# Nanobody substitutions against a Flavobacteriales ACT domain-containing protein

Target, an ACT domain-containing protein from Flavobacteriales: MKMKWLISVSQGSIHKVTESLEKKGVKVLDVLEMINVIIVEPDNSLVSEIKAIEGVENVEEERNINI

Starting nanobody (both chains are numbered sequentially): QVQLQESGGGLVQPGGSLRLSCAASGRLSDDYYSSWFRQAPGKEREFVAVASSKSGATFYADSVQGRFTVSRDDAKNTVYLQMNSLKPEDTAVYYCAILELLSSGGQYVYWGQGTQVTVSS

Co-folded model of the target and the binder:
Amino acid sequence: MKMKWLISVSQGSIHKVTESLEKKGVKVLDVLEMINVIIVEPDNSLVSEIKAIEGVENVEEERNINI
Amino acid sequence: QVQLQESGGGLVQPGGSLRLSCAASGRLSDDYYSSWFRQAPGKEREFVAVASSKSGATFYADSVQGRFTVSRDDAKNTVYLQMNSLKPEDTAVYYCAILELLSSGGQYVYWGQGTQVTVSS
Repeated sequence: MKMKWLISVSQGSIHKVTESLEKKGVKVLDVLEMINVIIVEPDNSLVSEIKAIEGVENVEEERNINI
Repeated sequence: QVQLQESGGGLVQPGGSLRLSCAASGRLSDDYYSSWFRQAPGKEREFVAVASSKSGATFYADSVQGRFTVSRDDAKNTVYLQMNSLKPEDTAVYYCAILELLSSGGQYVYWGQGTQVTVSS
């Protein structure tokens, strides 16, 4: 079972952010346009670059916090 | 086609717990995301949690990690947000949203009307 990342984006930026992610080689799994969320495969080498994209508000990891 | 009814909000003291419910009035497909957002007065709506129905993947905003848990009861067609260790900064209107993915690549989103959560000493 592969971990995934959730990227929250500002209103109206989802298409530009998606394009930027793809240009950086990030594998986009789902674009949830209606709730301003993008699901991607993790790439630890790109975390800083992803967070720096204009329109990205947060990057959240899928987590198994408790049992 | 699907309508969402939220419940479970209210007034609670810091450190308290609440469980929000989001009951869907129609049949949900196999492939949807269930999500929770919140909006405090004077702020933009912010992400709280999302879960994939198909994969079971769950995501939480850092501000609620370890305190909030999403779950669902398929027999009741209901999604839950269990909120523990509540803080005053959790005060907001909480919205349930269900996003269905279409085979064509399109999406439908259904929003609840919101339920008020107030955390105050």

All structures here are modeled, so every effect on binding is a prediction rather than a measurement.

## 1. T58->V

With T58->V, predicted binding is about the same, and the starting design is retained. The threonine in CDR2 only grazes target E62 and R63. Valine has a similar shape, with a methyl in place of the hydroxyl. It rests against target I65, and its backbone hydrogen-bonds to that of target R63, but these contacts bring no clear gain.

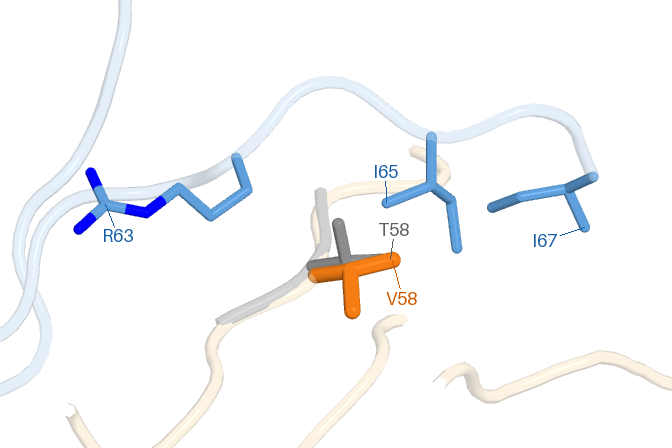
T58->V beside target R63, I65 and I67, with the old side chain gray, the new one orange and target residues blue. Here and below, any dashes link polar atoms that lie close in one sampled model; the discussion ignores those that don't recur across predictions.

## 2. V109->G

V109->G strengthens predicted binding and becomes the best design so far. The CDR3 valine lies against target M34, which glycine hardly reaches. Binder framework residue W111 now packs on M34, and binder S55 gains a hydrogen bond to target K4. Removing the side chain may let the methionine settle against the larger tryptophan surface.

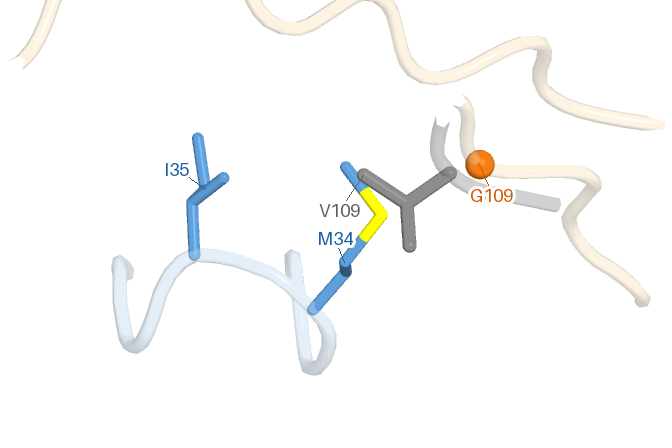
V109->G with target M34 and I35.

## 3. D31->Y + A57->S + Q107->F

Predicted binding is far weaker for D31->Y + A57->S + Q107->F, and the variant is set aside. Beforehand, D31 in CDR1 has no steady contact, A57 in CDR2 touches target E62, and Q107 in CDR3 hydrogen-bonds to the backbone of target V31. The variant has no reliable modeled position on the target. Phenylalanine cannot make the glutamine's bond, which is one possible cause among the three changes.

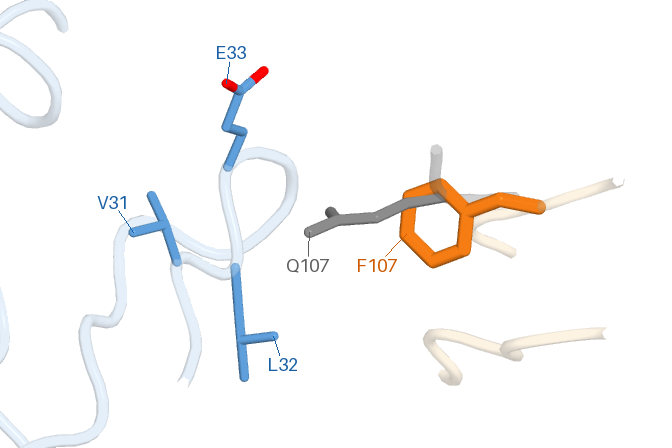
Q107->F overlaid on the earlier design's pose, near target V31, L32 and E33.

## 4. F59->G + I98->F + L101->R

F59->G + I98->F + L101->R also leaves predicted binding much weaker and is dropped. F59 in CDR2 covers a broad patch formed by target K4, W5, L6, I39, E61 and E62. In CDR3, I98 only brushes target M34, and L101 brushes target D30 and L32. The model cannot place the variant with confidence. Removing the ring is the likeliest cause, although it is not tested alone.

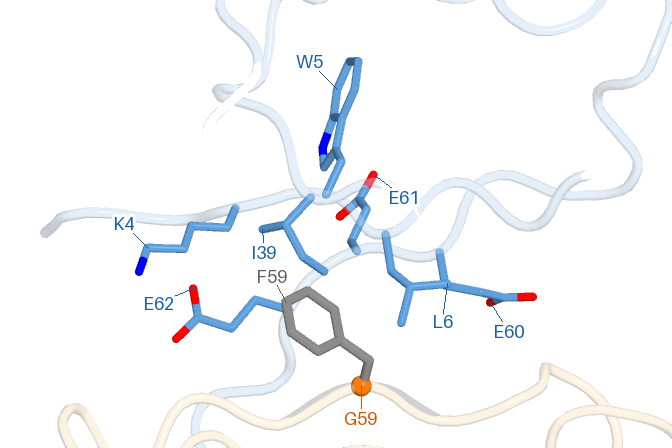
F59->G superimposed on the earlier pose, with target K4, W5, L6, I39 and E60 to E62.

## 5. V50->L + F59->Y + Q107->Y

V50->L + F59->Y + Q107->Y gives stronger predicted binding, and all three substitutions are carried forward. The longer leucine in CDR2 keeps the nonpolar contact with target L6. Y59 covers most of the phenylalanine's patch, except target W5. Y107 gives up the bond to the target V31 backbone, but hydrogen-bonds to target D30 and packs against D30 and L32.

Elsewhere, binder Y33 leaves target I39, binder S55 loses its bond to target K4, and binder E44 nears the like-charged target E57. Which substitution outweighs these apparent costs is unresolved.

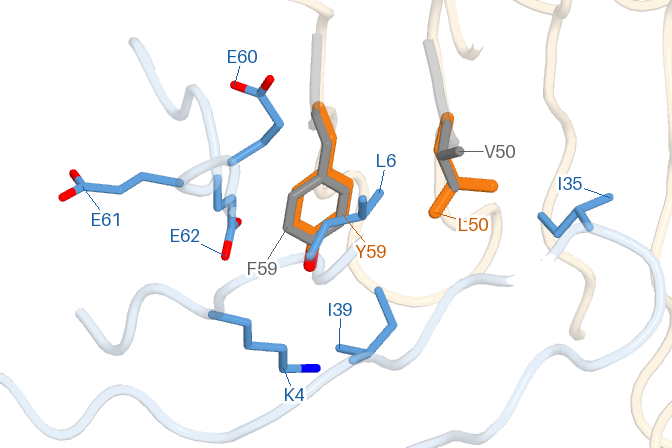
F59->Y and V50->L among target K4, L6, I35, I39 and E60 to E62.

## 6. T58->V + L99->I + Y107->Q

Predicted binding strengthens again with T58->V + L99->I + Y107->Q, now the best design so far. V58 keeps the backbone pairing with target R63, loses the threonine's additional hydrogen bond to that backbone, and packs against target R63 and I65. I99 in CDR3 meets the same hydrophobic residues as leucine: target L32, M34 and I35. Q107 trades the tyrosine's contacts for its earlier bond to the target V31 backbone.

T58->V makes no clear difference alone in variant 1, so the gain may come from the other substitutions or from the combination.

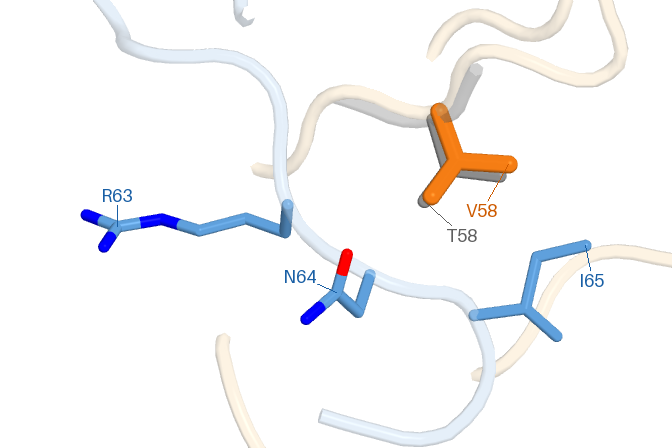
T58->V alongside target R63, N64 and I65.

## 7. A57->H + V58->N

A57->H + V58->N weakens predicted binding and is not kept. Where alanine simply touches target E62, histidine hydrogen-bonds to it and also reaches target K4. N58 preserves the backbone pairing with target R63 but loses the packing on R63 and I65, and binder Y59 loses contact with target E61. The added hydrogen bond may be too little to offset the looser packing.

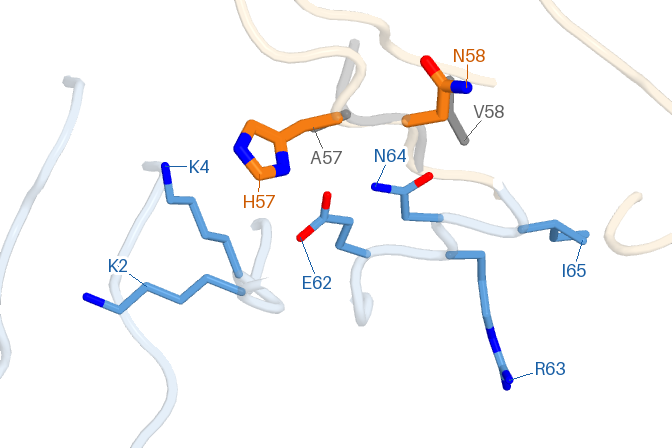
A57->H and V58->N with target K4, E62, R63 and I65.

## 8. Y33->R + Q107->T + Y110->R

For Y33->R + Q107->T + Y110->R, predicted binding is far weaker, so the best design so far stands. Y33 in CDR1 hydrogen-bonds to target D30 and lies against target L32 and I39. Q107 holds the target V31 backbone, while Y110 in CDR3 skims target M34. No dependable pose emerges for the variant. Arginine could pair with D30 but may suit its nonpolar neighbors poorly, and threonine may be too short to replace the glutamine.

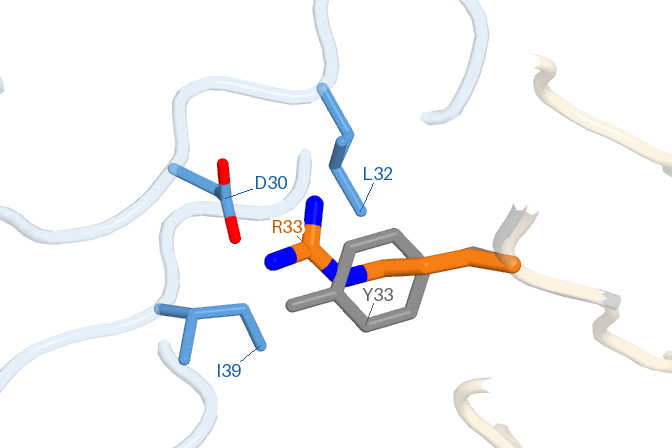
Y33->R overlaid on the earlier pose, beside target D30, L32 and I39.

## 9. Y59->V

On its own, Y59->V makes predicted binding weaker and is discarded. Valine touches target L6, E60, E61 and E62 but loses the tyrosine's contacts with target K4, W5 and I39. Binder D62 no longer sits close to the like-charged target E60, yet that does not compensate. A small branched side chain appears unable to span this patch as a ring does.

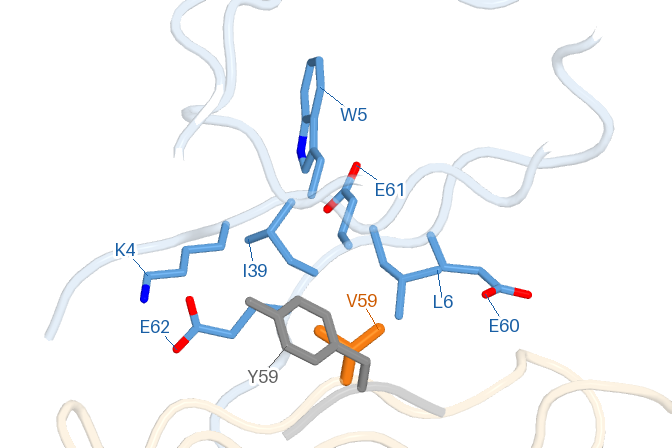
Y59->V with target K4, W5, L6, I39 and E60 to E62.

## 10. S55->D + Y59->F

S55->D + Y59->F yields stronger predicted binding and becomes the best design so far. S55 in CDR2 has no steady contact at this stage, whereas aspartate forms a salt bridge with target K4. F59 covers the same target residues as the tyrosine. The new charge pair is the more evident explanation, though removing the hydroxyl may also contribute.

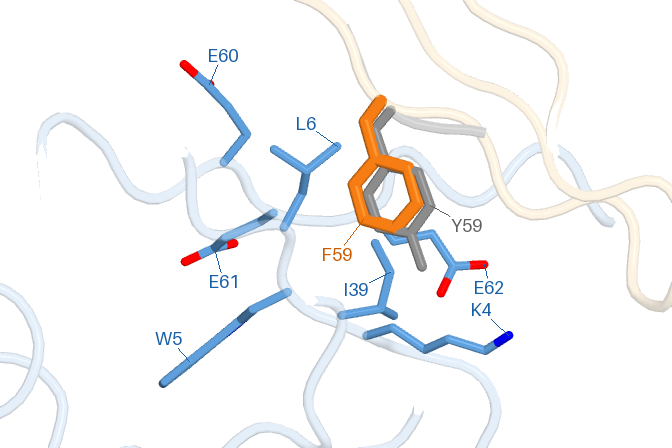
Y59->F among target K4, W5, L6, I39 and E60 to E62.

## 11. F59->L + A97->L

Predicted binding falls sharply with F59->L + A97->L, and neither substitution is retained. L59 keeps target W5, L6, E61 and E62 but misses K4 and I39. L97 in CDR3, like the alanine, has only glancing contact with target M34 and I35.

The neighboring binder residues also rearrange. A57 moves from target E62 to K4, L50 reaches target L32, V58 loses its backbone bond to target R63, and Y60 stops packing on R63. The ring may therefore help hold this whole stretch in place, though a cost from L97 cannot be excluded.

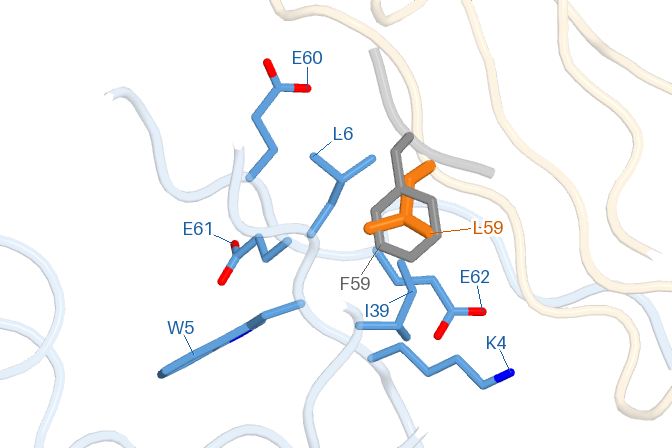
F59->L with target K4, W5, L6, I39 and E60 to E62.

## 12. L101->V

L101->V leaves predicted binding essentially unchanged and is not adopted. Leucine sits at the fringe of target D30 and L32, and the shorter valine makes no steady contact. Binder E44 also approaches target E57, without a clear net penalty. The leucine seems to contribute little to the interface.

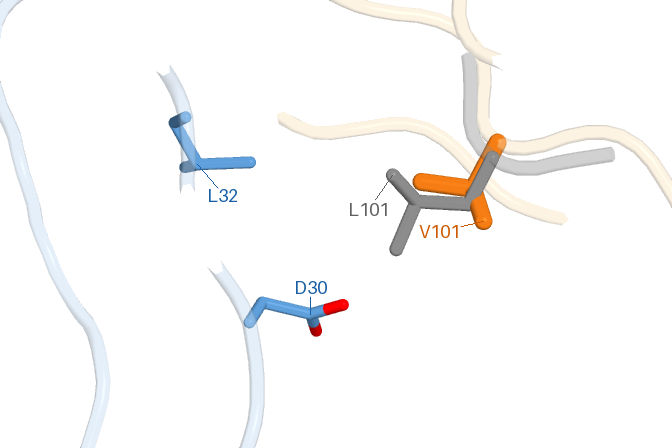
L101->V near target D30 and L32.

## 13. S35->R + I99->T + Y110->S

S35->R + I99->T + Y110->S results in much weaker predicted binding and is set aside. Before the change, binder S35 in CDR1 grazes target I35, I99 packs against target M34 and I35, and Y110 brushes M34. The variant's placement is too uncertain to read new contacts. A bulky charge and a more polar residue 99 could both disfavor this hydrophobic target loop, but their effects are not separated.

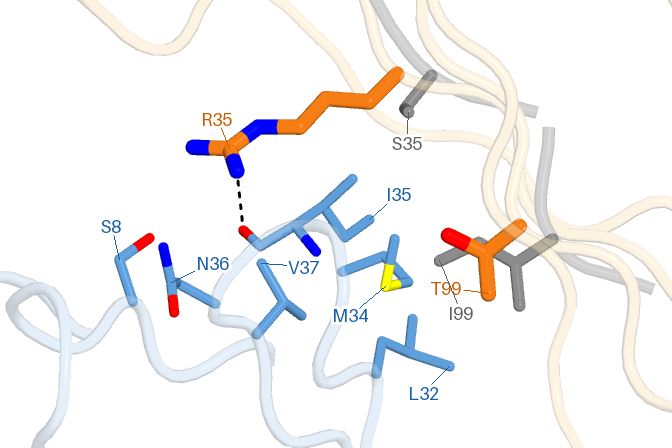
I99->T and S35->R superimposed on the earlier pose, with target L32, M34, I35 and V37.

## 14. A57->L

Predicted binding is weaker with A57->L, so alanine stays. Leucine keeps the contact with target E62 and adds target K4, while binder E44 comes near the like-charged target E57. The added packing does not itself explain the loss. Together with the histidine in variant 7, it suggests that bulk is poorly accommodated between these charged target side chains.

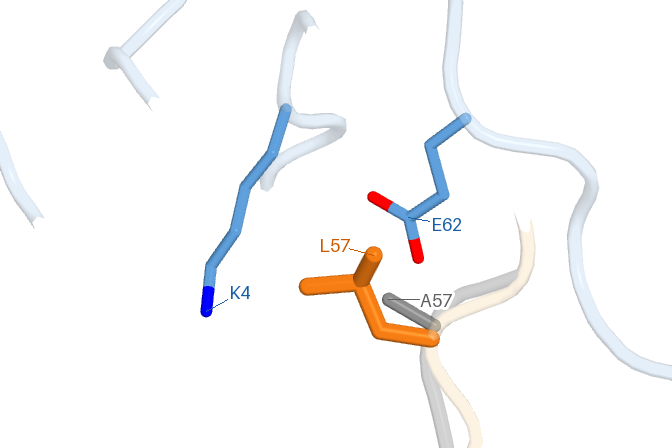
A57->L beside target K4 and E62.

## 15. V58->S + F59->Y + L101->K

V58->S + F59->Y + L101->K greatly weakens predicted binding and is dropped. The nanobody shifts on the target. S58 loses the valine's backbone bond and packing with target R63, and Y59 leaves the usual patch for target D30. K101 has no steady contact where leucine had only marginal ones. Binder Y33 and Q65 lose target I39 and R63, respectively.

Tyrosine at 59 is tolerated in variants 5 and 6, which points toward S58, K101 or the combination as the cause.

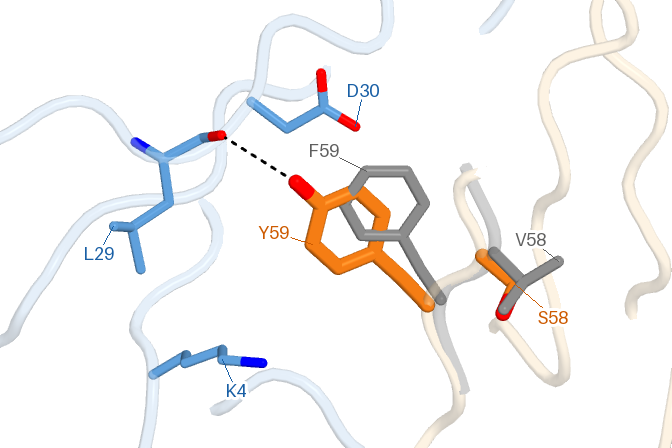
F59->Y and V58->S near target K4, L29 and D30, with the old binder laid onto the new pose.

## 16. Q107->F

With Q107->F alone, predicted binding is far weaker, and glutamine is retained. The hydrogen bond to the target V31 backbone disappears, the ring scarcely touches V31, and binder Y33 loses target I39. This substitution could thus account for much of the loss in variant 3. Tyrosine is tolerated here in variant 5, where it bonds to target D30, so the problem is probably the missing polar group more than ring size.

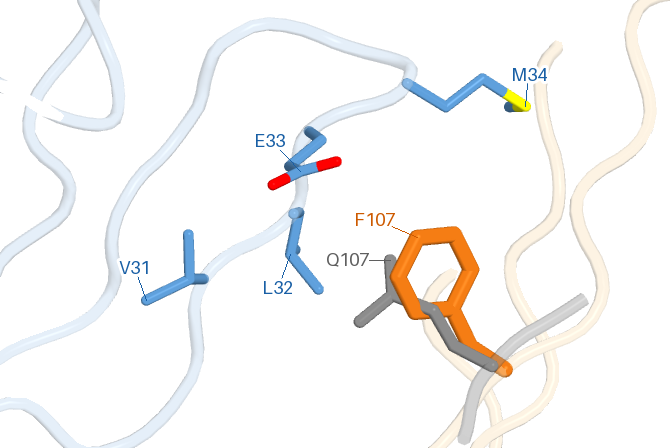
Q107->F with target V31, L32, E33 and M34.

## 17. Y33->W + F59->L + Y110->M

Y33->W + F59->L + Y110->M gives weaker predicted binding and is not carried forward. W33 preserves the hydrogen bond to target D30 and the packing on target L32 and I39, and extends to target K4. M110, like tyrosine, only skims target M34. L59 again misses target K4 and I39.

As in variant 11, binder A57 moves from target E62 to K4, and binder V58 and Y60 lose their hold on target R63. Binder E44 also nears target E57. The repeated rearrangement implicates L59, the substitution both variants share.

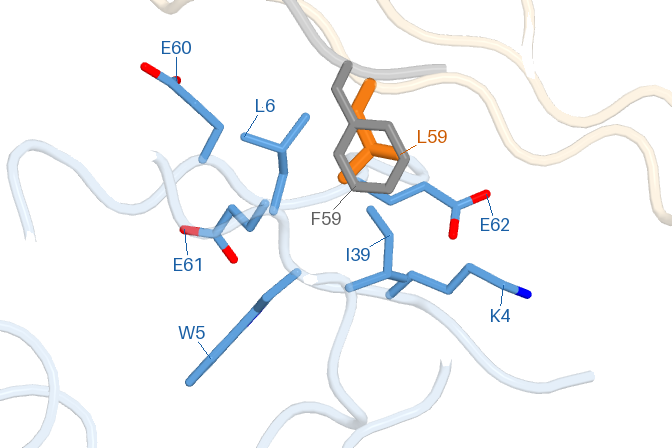
F59->L with target K4, W5, L6, I39 and E60 to E62.

## The best design and what the predictions favor

The best design overall is variant 10, which differs from the start by V50->L + S55->D + T58->V + L99->I + V109->G. Its predicted binding is far stronger than the starting design's, and its interface is modeled with confidence.

Final sequence: QVQLQESGGGLVQPGGSLRLSCAASGRLSDDYYSSWFRQAPGKEREFVALASSKDGAVFYADSVQGRFTVSRDDAKNTVYLQMNSLKPEDTAVYYCAIIELLSSGGQYGYWGQGTQVTVSS

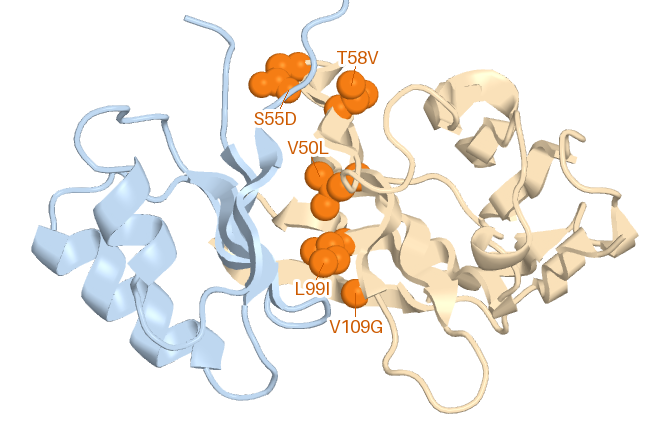
The whole final complex, with the target pale blue, the binder pale orange and side chains that differ from the start as orange spheres.

The predictions favor an aromatic ring at binder 59, phenylalanine or tyrosine, spanning target K4, W5, L6, I39, E61 and E62. Binder F47 and L50 add nonpolar cover for target L6. Nearby, the favored design has an aspartate at 55 paired with target K4, a small alanine at 57, and a branched valine at 58 whose backbone pairs with target R63. Binder Y60 and Q65 also rest on R63.

Around target D30 to L32, the models favor hydrogen-bonding side chains: binder Y33 to D30, and binder Q107 to the V31 backbone. Target M34 and I35 suit hydrophobic partners, supplied by binder F37, I99 and W111, with glycine at 109 apparently leaving room.

The predictions argue against smaller aliphatic residues at binder 59, bulk at 57 and phenylalanine at 107. Less certainly, since these changes come only in combinations, they disfavor serine or asparagine at 58 and added charge or polarity facing target M34 and I35.